# Replacements in an antibody Fv directed at a YcgL domain protein

The starting design was an antibody Fv modelled with loops from both chains against the YcgL domain-containing protein MAMP_02510 of Gammaproteobacteria. All structures and binding effects described here were computed, not measured.

Target: MKTYIYKSLKKEELYLYITKKDDFSEVPQELYNSMGREPQFVMELELSPEKPLARENVVTVIKNLETQGFHVQMPPRPEKLGDFVNQKKQHLH

Starting design: VH: EVQLVQSGAEVKKPGASVKVSCKASGYILENDRFHWVRQAPGQGLEWIGGIRPRFNAGFYRRKFQGRVTMTADTSTSTVYMELSSLRSEDTAVYYCARQLNMRLPLGYWGQGTLVTVSS VL: DVQVTQSPSSLSASVGDRVTITCRSSESIDSLFGLNYLSWYLHKPGKAPQLLIYEISNRASGVPDRFSGSGSGTDFTLTISSLQPEDFATYYCQQYFPTSSTFGQGTKVEIK

Predicted starting complex, target first:
């Protein structure tokens, strides 16, 4: 799966994955805004289940890209990780 | 205008499977999503699940996980819902609906398909 | 799964009345990224559901100005400012999240 990775200009080590370069139409507006007005393009990457990612479960990333159209990579072990993912408590499904 | 045309009414026995089709009048667009919603007699609307045709990727309500499968054939602009292990409470009108992207509502609906499950 | 409860289950009203229908989510729709995907639909027997309101308060194309939506958090309202004969129907709210969705149980509006 061809994937395009963008870096947040506001939050260190926050990355956004999408399936078409520069097409943010499937990204929630407030998520896009939280990354700064023009998220910085980092790289194009071909994802496959056989090629693990360093900090993300590649199968989960592919599923998110195939269903919701984007994937967010949160910073590893931030002091406030619970604040970033407090949503899990509110939207557990 | 985009129209969704569903397959005709079906009568099934308990334990059987049913496969309902939904054909779009135009091309399926890259970011299209299709959803299936049913209404049993005297009941409200119930979301079953959806599919993103580009990847043939389904996402289902937990209640239906394991007995529903949604697929798409982009070459014929058709999406399908298959429901297995049918019970009498699965008797309903099944609607397909088209969503143009994640943030948009279900603006386009098929005419509905009556599925009757009886012994 | 998020539960969505409508109130009332049914109501009777006269042409010209102001009607309000409430929708309550078991969990706040406010998310880390501010996703507020709540919609309202009208459904008449023998017809497909019709979209009225999306993203809490935006009227769909062709929907009369008498329909309005509002709310935040867990509590949402559909208002019909002056009920018309064609507004006799069942109304549903729908909350949706990226890969899941829930309809309310419906509110039947009967014209006296």
């Amino acid at each position: 799966m061809k994937t395009y990775i963008y870096k947040s200009l506001k939050k260190e080590e926050l990355y956004l994955y999408i399936t078409k370069k520069d097409d943010f139409s499937e990204v929630p507006q407030e998520l896009y805004n939280s990354m700064g007005r023009e998220p910085q393009f980092v790289m194009e990457l071909e994802l496959s289940p056989e090629k693990p990612l360093a900090r993300e479960n590649v199968v989960t990333v592919i599923k998110n890209l195939e269903t919701q159209g984007f994937h967010v990579q949160m910073p590893p072990r931030p002091e406030k990780l619970g604040d970033f993912v407090n949503q899990k408590k509110q939207h557990l499904h | 205008e985009v129209q969704l045309v569903q397959s005709g009414a079906e009568v099934k026995k308990p334990g059987a499977s049913v496969k309902v089709s939904c054909k779009a009048s135009g091309y399926i667009l890259e970011n299209d999503r299709f959803h299936w919603v049913r209404q049993a007699p005297g009941q409200g609307l119930e979301w079953i699940g959806g599919i993103r045709p580009r990847f043939n990727a389904g996402f289902y309500r937990r209640k239906f996980q394991g007995r529903v499968t949604m697929t798409a054939d982009t070459s014929t602009s058709t999406v399908y819902m298959e429901l297995s292990s049918l019970r009498s409470e699965d008797t309903a009108v099944y609607y397909c609906a088209r969503q143009l992207n994640m943030r948009l509502p279900l603006g386009y609906w098929g005419q509905g398909t009556l599925v009757t499950v009886s012994s | 799964d998020v539960q969505v409860t409508q109130s009332p289950s049914s109501l009777s009203a006269s042409v010209g009345d102001r009607v309000t229908i409430t929708c309550r989510s078991s969990e706040s729709i406010d998310s880390l990224f501010g996703l507020n995907y709540l919609s309202w639909y009208l459904h008449k027997p023998g017809k497909a559901p019709q979209l009225l309101i999306y993203e809490i308060s935006n009227r769909a194309s062709g929907v009369p100005d008498r329909f309005s939506g509002s709310g935040s958090g867990t509590d949402f309202t559909l208002t019909i400012s002056s009920l018309q004969p064609e507004d006799f129907a069942t109304y549903y709210c729908q909350q949706y999240f990226p890969t899941s969705s829930t309809f309310g149980q419906g509110t039947k509006v009967e014209i006296k």

Numbering runs sequentially along each chain. Heavy Glu30 and Arg33 formed salt bridges with target Lys20 and Glu26, respectively, and the second heavy-chain loop lay along target Leu65 to Thr67. The light chain met the target around Pro28 to Leu31 and at Thr67 and Gln68. Each variant was compared with the parent sequence, the best design up to that point.

## 1. Heavy Arg52 and Phe55

Glutamine in place of heavy Arg52, with tyrosine in place of heavy Phe55, was predicted to weaken binding. The arginine had hydrogen-bonded to the backbone of target Leu65, while the phenylalanine lay against target Met1, Thr19 and Glu66. Glutamine may have been too short for that bond, but the variant could not be placed reliably.

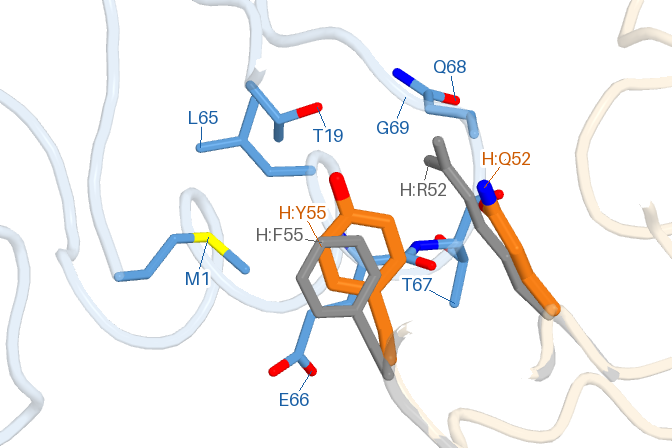
Heavy Gln52 and Tyr55 overlaid on the parent pose near target Met1, Leu65 and Glu66, with old side chains gray, new ones orange and target residues blue. In every panel, a dashed line is a polar contact in that particular model; the text goes by what most predictions agree on, which may be fewer bonds.

## 2. Heavy Arg103 and light Thr99

Threonine in place of heavy Arg103 and valine in place of light Thr99 left predicted binding about the same. Heavy position 103 exchanged contact with target Gln29 for Pro28. Valine, similar in shape to threonine, still met target Thr67 and Gln68. The parent sequence was retained.

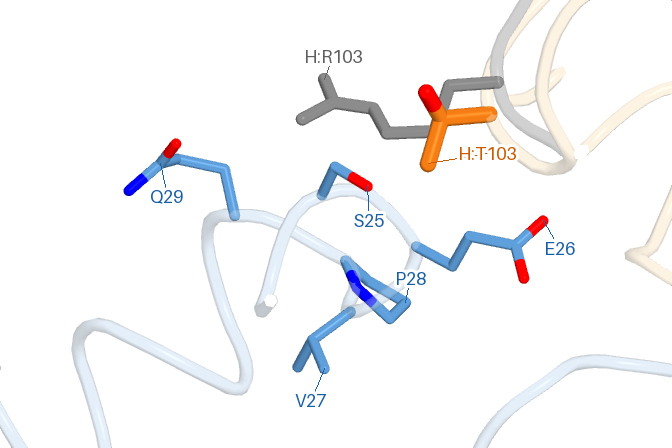
Threonine in place of heavy Arg103, near target Pro28 and Gln29.

## 3. Light Phe33 and Gly34

Serine in place of light Phe33 and alanine in place of light Gly34 were expected to make little difference, and were not kept. The phenylalanine had rested on target Leu31, and the glycine backbone had hydrogen-bonded to target Glu30. The variant's pose was too uncertain to explain this tolerance.

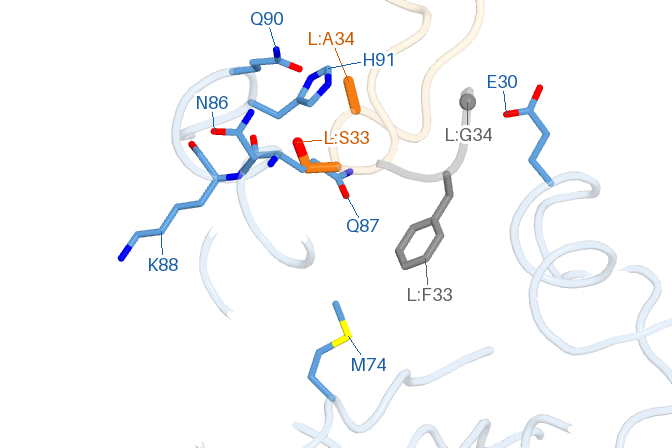
Light Ser33 and Ala34 overlaid on the parent pose near target Glu30 and Met74.

## 4. Heavy Arg52 and light Leu35

With serine in place of heavy Arg52 and isoleucine in place of light Leu35, predicted binding weakened. Serine probably could not reach the backbone of target Leu65, although altering the leucine that lay on target Pro28 may also have contributed. No dependable pose emerged.

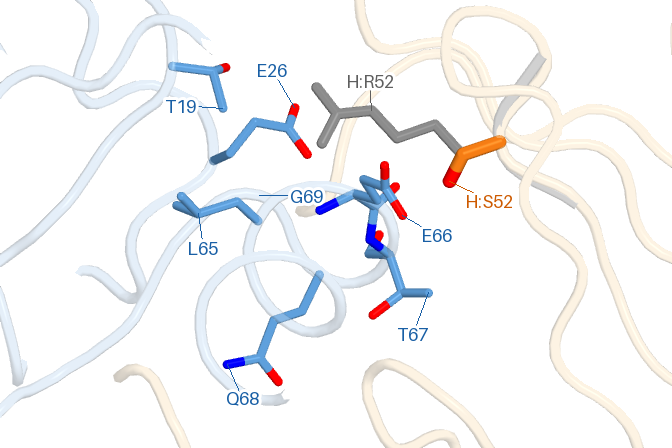
Heavy Ser52 overlaid on the parent pose near target Leu65 and Glu66.

## 5. Light Pro98 and Thr99

Leucine in place of light Pro98 and isoleucine in place of light Thr99 were predicted to strengthen binding, and both were carried forward. Leucine reached target Phe70, whereas proline had met Gln68, and isoleucine stayed against target Thr67 and Gln68. Larger aliphatic side chains plausibly covered this patch better. The heavy chain also gained hydrogen bonds to target Ser25 and Glu26 while losing contacts with Thr19.

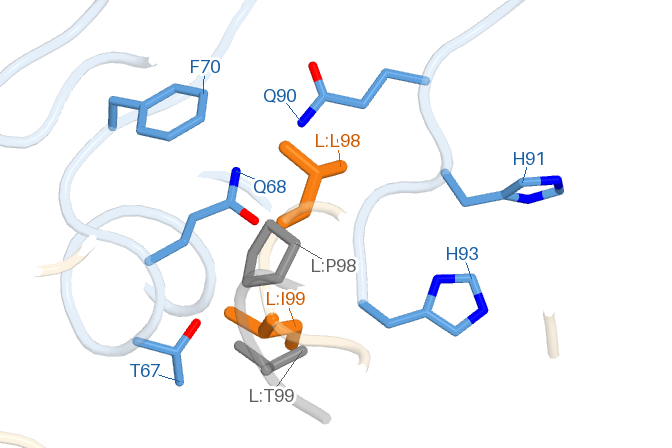
The light Leu98 and Ile99 replacements near target Thr67, Gln68 and Phe70.

## 6. Heavy Glu30 and light Phe33

Glutamine in place of heavy Glu30, with methionine in place of light Phe33, was expected to hurt. Neutral glutamine lost the salt bridge and only grazed target Lys20. Methionine kept target Leu31 but missed Val72 and Met74, which the ring covered in this parent sequence. Either loss could have been responsible.

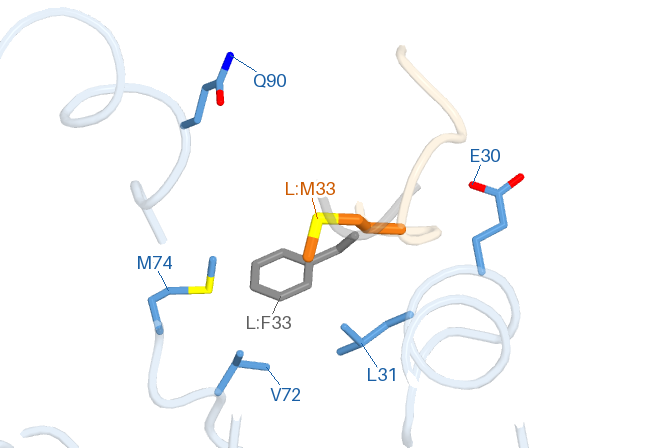
Methionine in place of light Phe33, near target Leu31, Val72 and Met74.

## 7. Heavy Phe55, Gly58 and Arg103, light Leu32

This variant carried leucine in place of both heavy Phe55 and Gly58, asparagine in place of heavy Arg103, and isoleucine in place of light Leu32. Predicted binding fell sharply. The replacements endangered the phenylalanine's packing against target Met1 and Glu66, the arginine's hydrogen bonds to target Ser25 and Gln29, and light Leu32's contacts with target Lys11 and Met74. Without a reliable pose, the cause remained open.

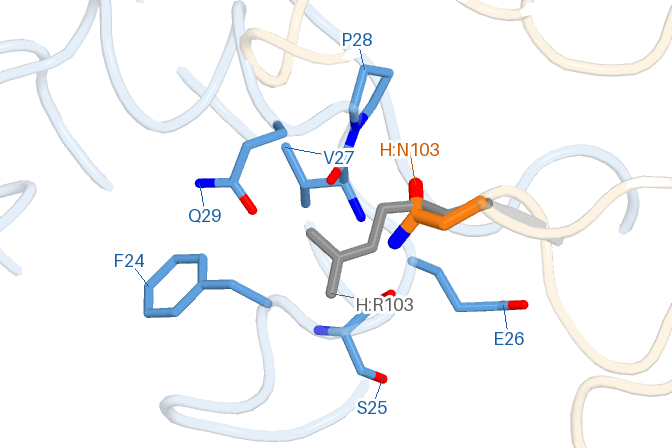
Heavy Asn103 overlaid on the parent pose near target Ser25 and Gln29.

## 8. Heavy Glu30 and Ala57, light Asn36 and Tyr37

Leucine in place of heavy Glu30, aspartate in place of heavy Ala57, arginine in place of light Asn36 and leucine in place of light Tyr37 were expected to hurt severely. The pose was unresolved, but leucine cannot form a salt bridge with target Lys20, and aspartate may have repelled target Glu66. The tyrosine's contact with target Pro28 was also at risk.

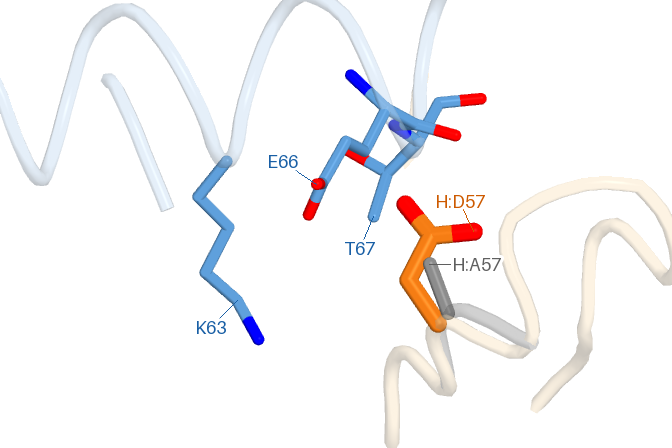
Heavy Asp57 overlaid on the parent pose near target Lys63, Glu66 and Thr67.

## 9. Heavy Gly58 and light Leu35

Alanine in place of heavy Gly58 and phenylalanine in place of light Leu35 were expected to help, and entered the parent sequence. Alanine only brushed target Thr67. Phenylalanine kept the contact with target Pro28, perhaps more favorably, since aromatic rings stack well on proline. Elsewhere, heavy Asn101 gained contact with target Glu26, while heavy Arg103 lost its bond to target Ser25.

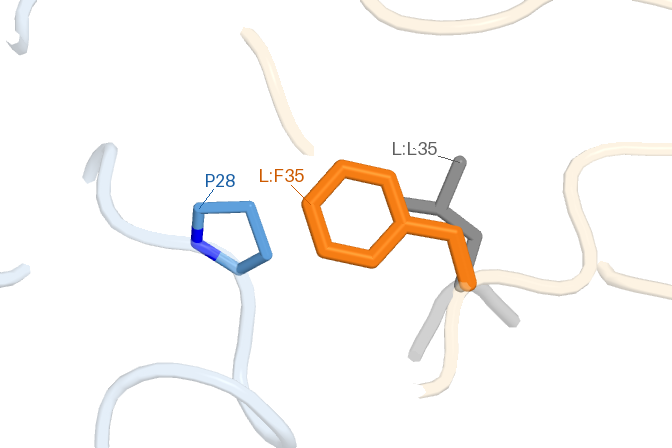
Phenylalanine in place of light Leu35, beside target Pro28.

## 10. Heavy Asn101 and Leu106, light Leu32 and Tyr96

Lysine in place of heavy Asn101, phenylalanine in place of heavy Leu106, aspartate in place of light Leu32 and arginine in place of light Tyr96 strengthened predicted binding. All were kept. Lysine and aspartate only skimmed target Glu26 and Glu30, respectively, and the others made no steady contact, so direct interactions explained little. The pose shifted, however, bringing light Phe33 against target Ser34.

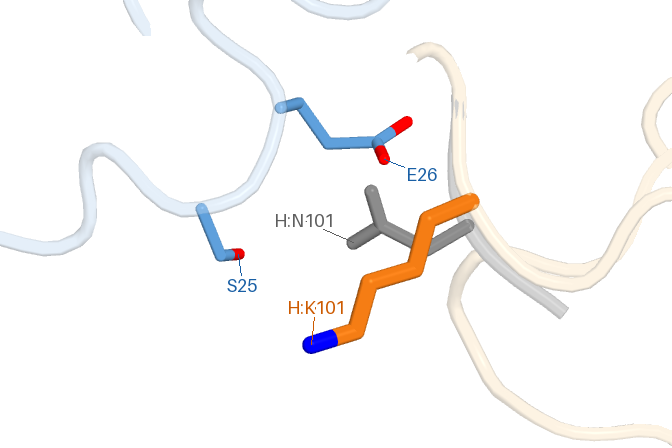
Lysine in place of heavy Asn101, near target Ser25 and Glu26.

## 11. Heavy Ile28, Met102 and Arg103

Threonine in place of both heavy Ile28 and Arg103, with alanine in place of heavy Met102, was predicted to strengthen binding and gave the next parent sequence. Heavy Thr103 settled on target Pro28, whereas the arginine had by then no stable partner. Alanine kept target Gln68 but gave up Glu26, and heavy Thr28 made no lasting contact. The pose moved again, and heavy Lys101 hydrogen-bonded to the backbone of target Ser25, possibly because its smaller neighbors made room.

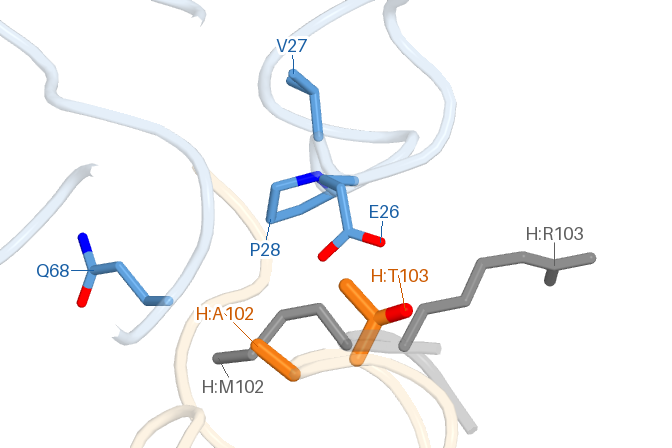
The heavy Ala102 and Thr103 replacements near target Glu26, Pro28 and Gln68.

## 12. Heavy Lys101 and light Ile99

Alanine in place of heavy Lys101 and leucine in place of light Ile99 were predicted to weaken binding greatly. Alanine lost both the hydrogen bond and the packing at target Ser25. The new leucine still met target Thr67 and Gln68, although light Leu98 left Gln68. Losing the lysine seemed the likelier cause, but was not tested alone.

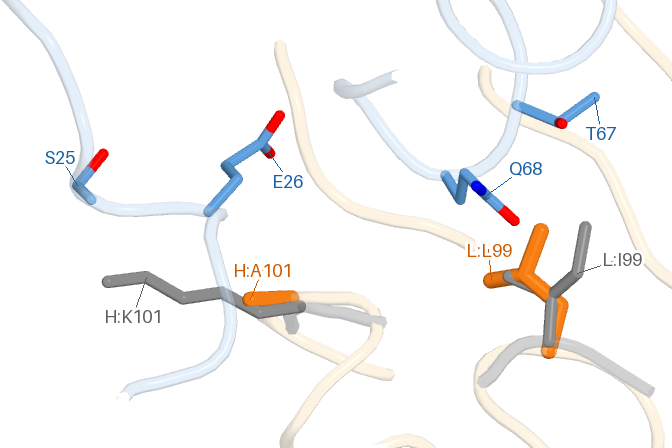
The heavy Ala101 and light Leu99 replacements with target Ser25, Glu26, Thr67 and Gln68.

## 13. Heavy Phe34 and Gly107

Isoleucine in place of heavy Phe34 and aspartate in place of heavy Gly107 were expected to help, and were adopted. Neither position held a steady target contact before or after, leaving the gain unexplained. Light Leu98 again lost target Gln68, which suggested that this contact was dispensable.

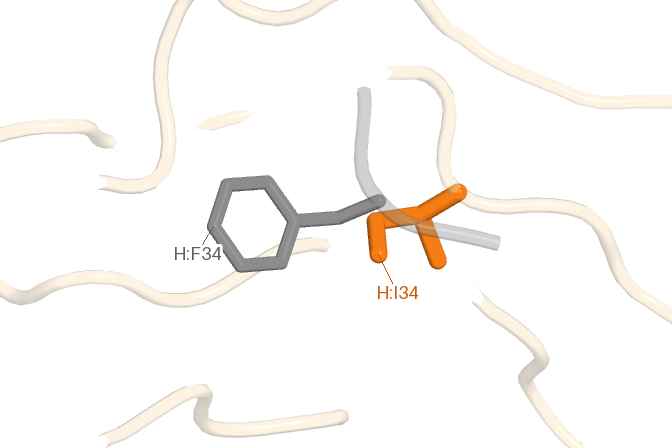
Isoleucine in place of heavy Phe34, with no target residue near enough to draw.

## 14. Light Gly34 and Phe35

With alanine in place of light Gly34 and tyrosine in place of light Phe35, binding was predicted to weaken. Alanine rested against target Glu30, while tyrosine kept target Pro28 and Phe70 but lost Leu31 and Val72. Light Phe33 also lost its backbone hydrogen bond with target Leu31. The hydroxyl may have suited this nonpolar patch poorly, or alanine may have disturbed the loop in this pose.

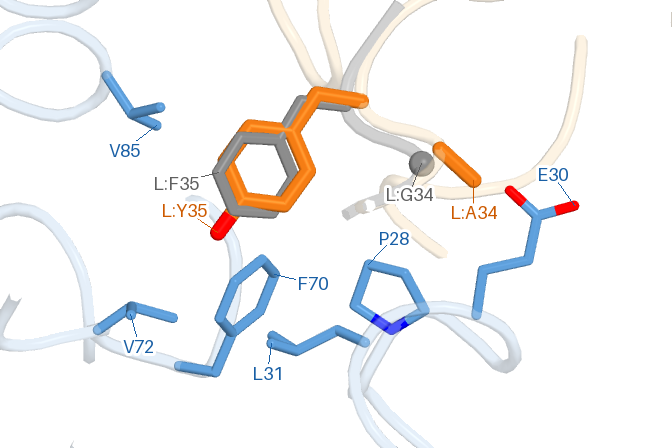
The light Ala34 and Tyr35 replacements near target Pro28, Glu30, Leu31 and Phe70.

## 15. Heavy Arg52 and Thr103, light Phe97 and Ser100

Isoleucine in place of heavy Arg52, valine in place of heavy Thr103, isoleucine in place of light Phe97 and arginine in place of light Ser100 were expected to hurt badly. The variant had no trustworthy pose. An isoleucine side chain cannot donate heavy Arg52's hydrogen bonds to the backbone of target Leu65 and Glu66, a plausible cause, though packing at target Pro28 and Lys88 may also have suffered.

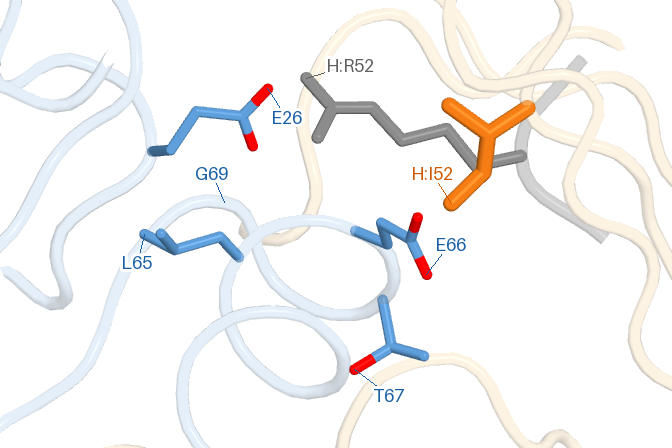
Heavy Ile52 overlaid on the parent pose near target Leu65, Glu66 and Thr67.

## 16. Heavy Ala58 and Lys101, light Phe97 and Ile99

Glycine in place of both heavy Ala58 and Lys101, histidine in place of light Phe97 and valine in place of light Ile99 weakened predicted binding substantially. Heavy Gly58 and light Val99 preserved their predecessors' contacts, but heavy Gly101 lost target Ser25 and histidine lost target Lys88. Heavy Arg52 traded its bond to target Glu66 for a salt bridge with Glu26, and heavy Arg54 approached the like-charged target Lys20. Removing the lysine was again a likely contributor.

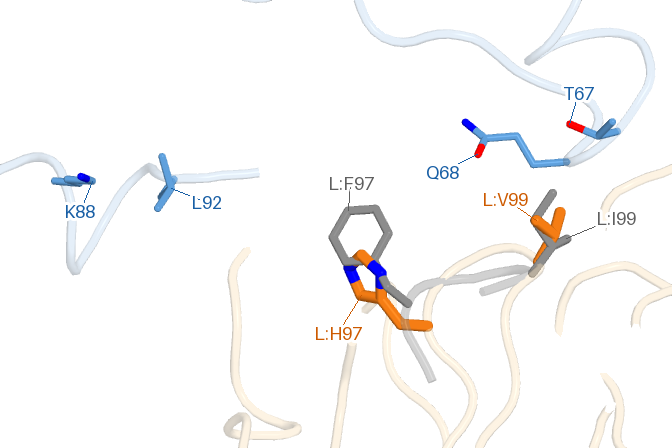
The light His97 and Val99 replacements near target Thr67, Gln68 and Lys88.

## The resulting design and the target's preferences

Variant 13 was the best design, with a confidently modelled interface and far stronger predicted binding than the start.

Final design: VH: EVQLVQSGAEVKKPGASVKVSCKASGYTLENDRIHWVRQAPGQGLEWIGGIRPRFNAAFYRRKFQGRVTMTADTSTSTVYMELSSLRSEDTAVYYCARQLKATLPFDYWGQGTLVTVSS VL: DVQVTQSPSSLSASVGDRVTITCRSSESIDSDFGFNYLSWYLHKPGKAPQLLIYEISNRASGVPDRFSGSGSGTDFTLTISSLQPEDFATYYCQQRFLISSTFGQGTKVEIK

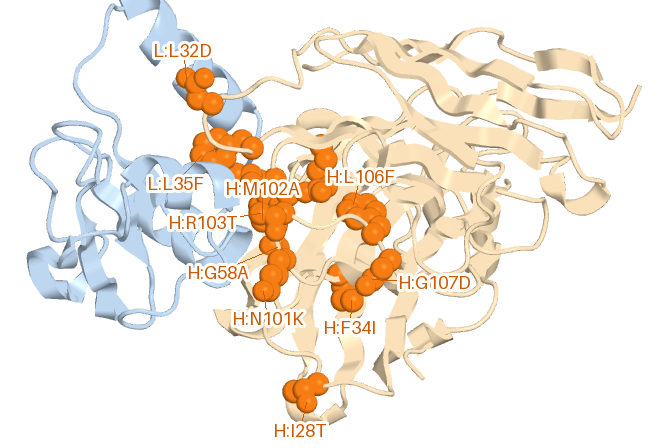
The final complex, with the target pale blue, the binder pale orange and side chains that differ from the start as orange spheres.

The predictions favored long, basic hydrogen-bond donors on the heavy chain, directed at exposed target backbone: Arg52 at target Leu65 and Glu66, and Lys101 at target Ser25. Heavy Arg33, never varied, linked target Glu26 with the backbone of Thr67 and Gln68. Compact side chains suited heavy positions 102 and 103.

On the light chain they favored nonpolar packing, with Phe33 and Phe35 over target Pro28, Leu31, Phe70, Val72 and Met74, Leu98 on target Phe70, and Ile99 on target Thr67 and Gln68.

They argued against removing heavy Arg52 or Lys101 and, more tentatively, against neutralizing heavy Glu30, replacing heavy Phe55 or adding a hydroxyl to light Phe35. Because every variant combined replacements, each of these single-position preferences remained an inference.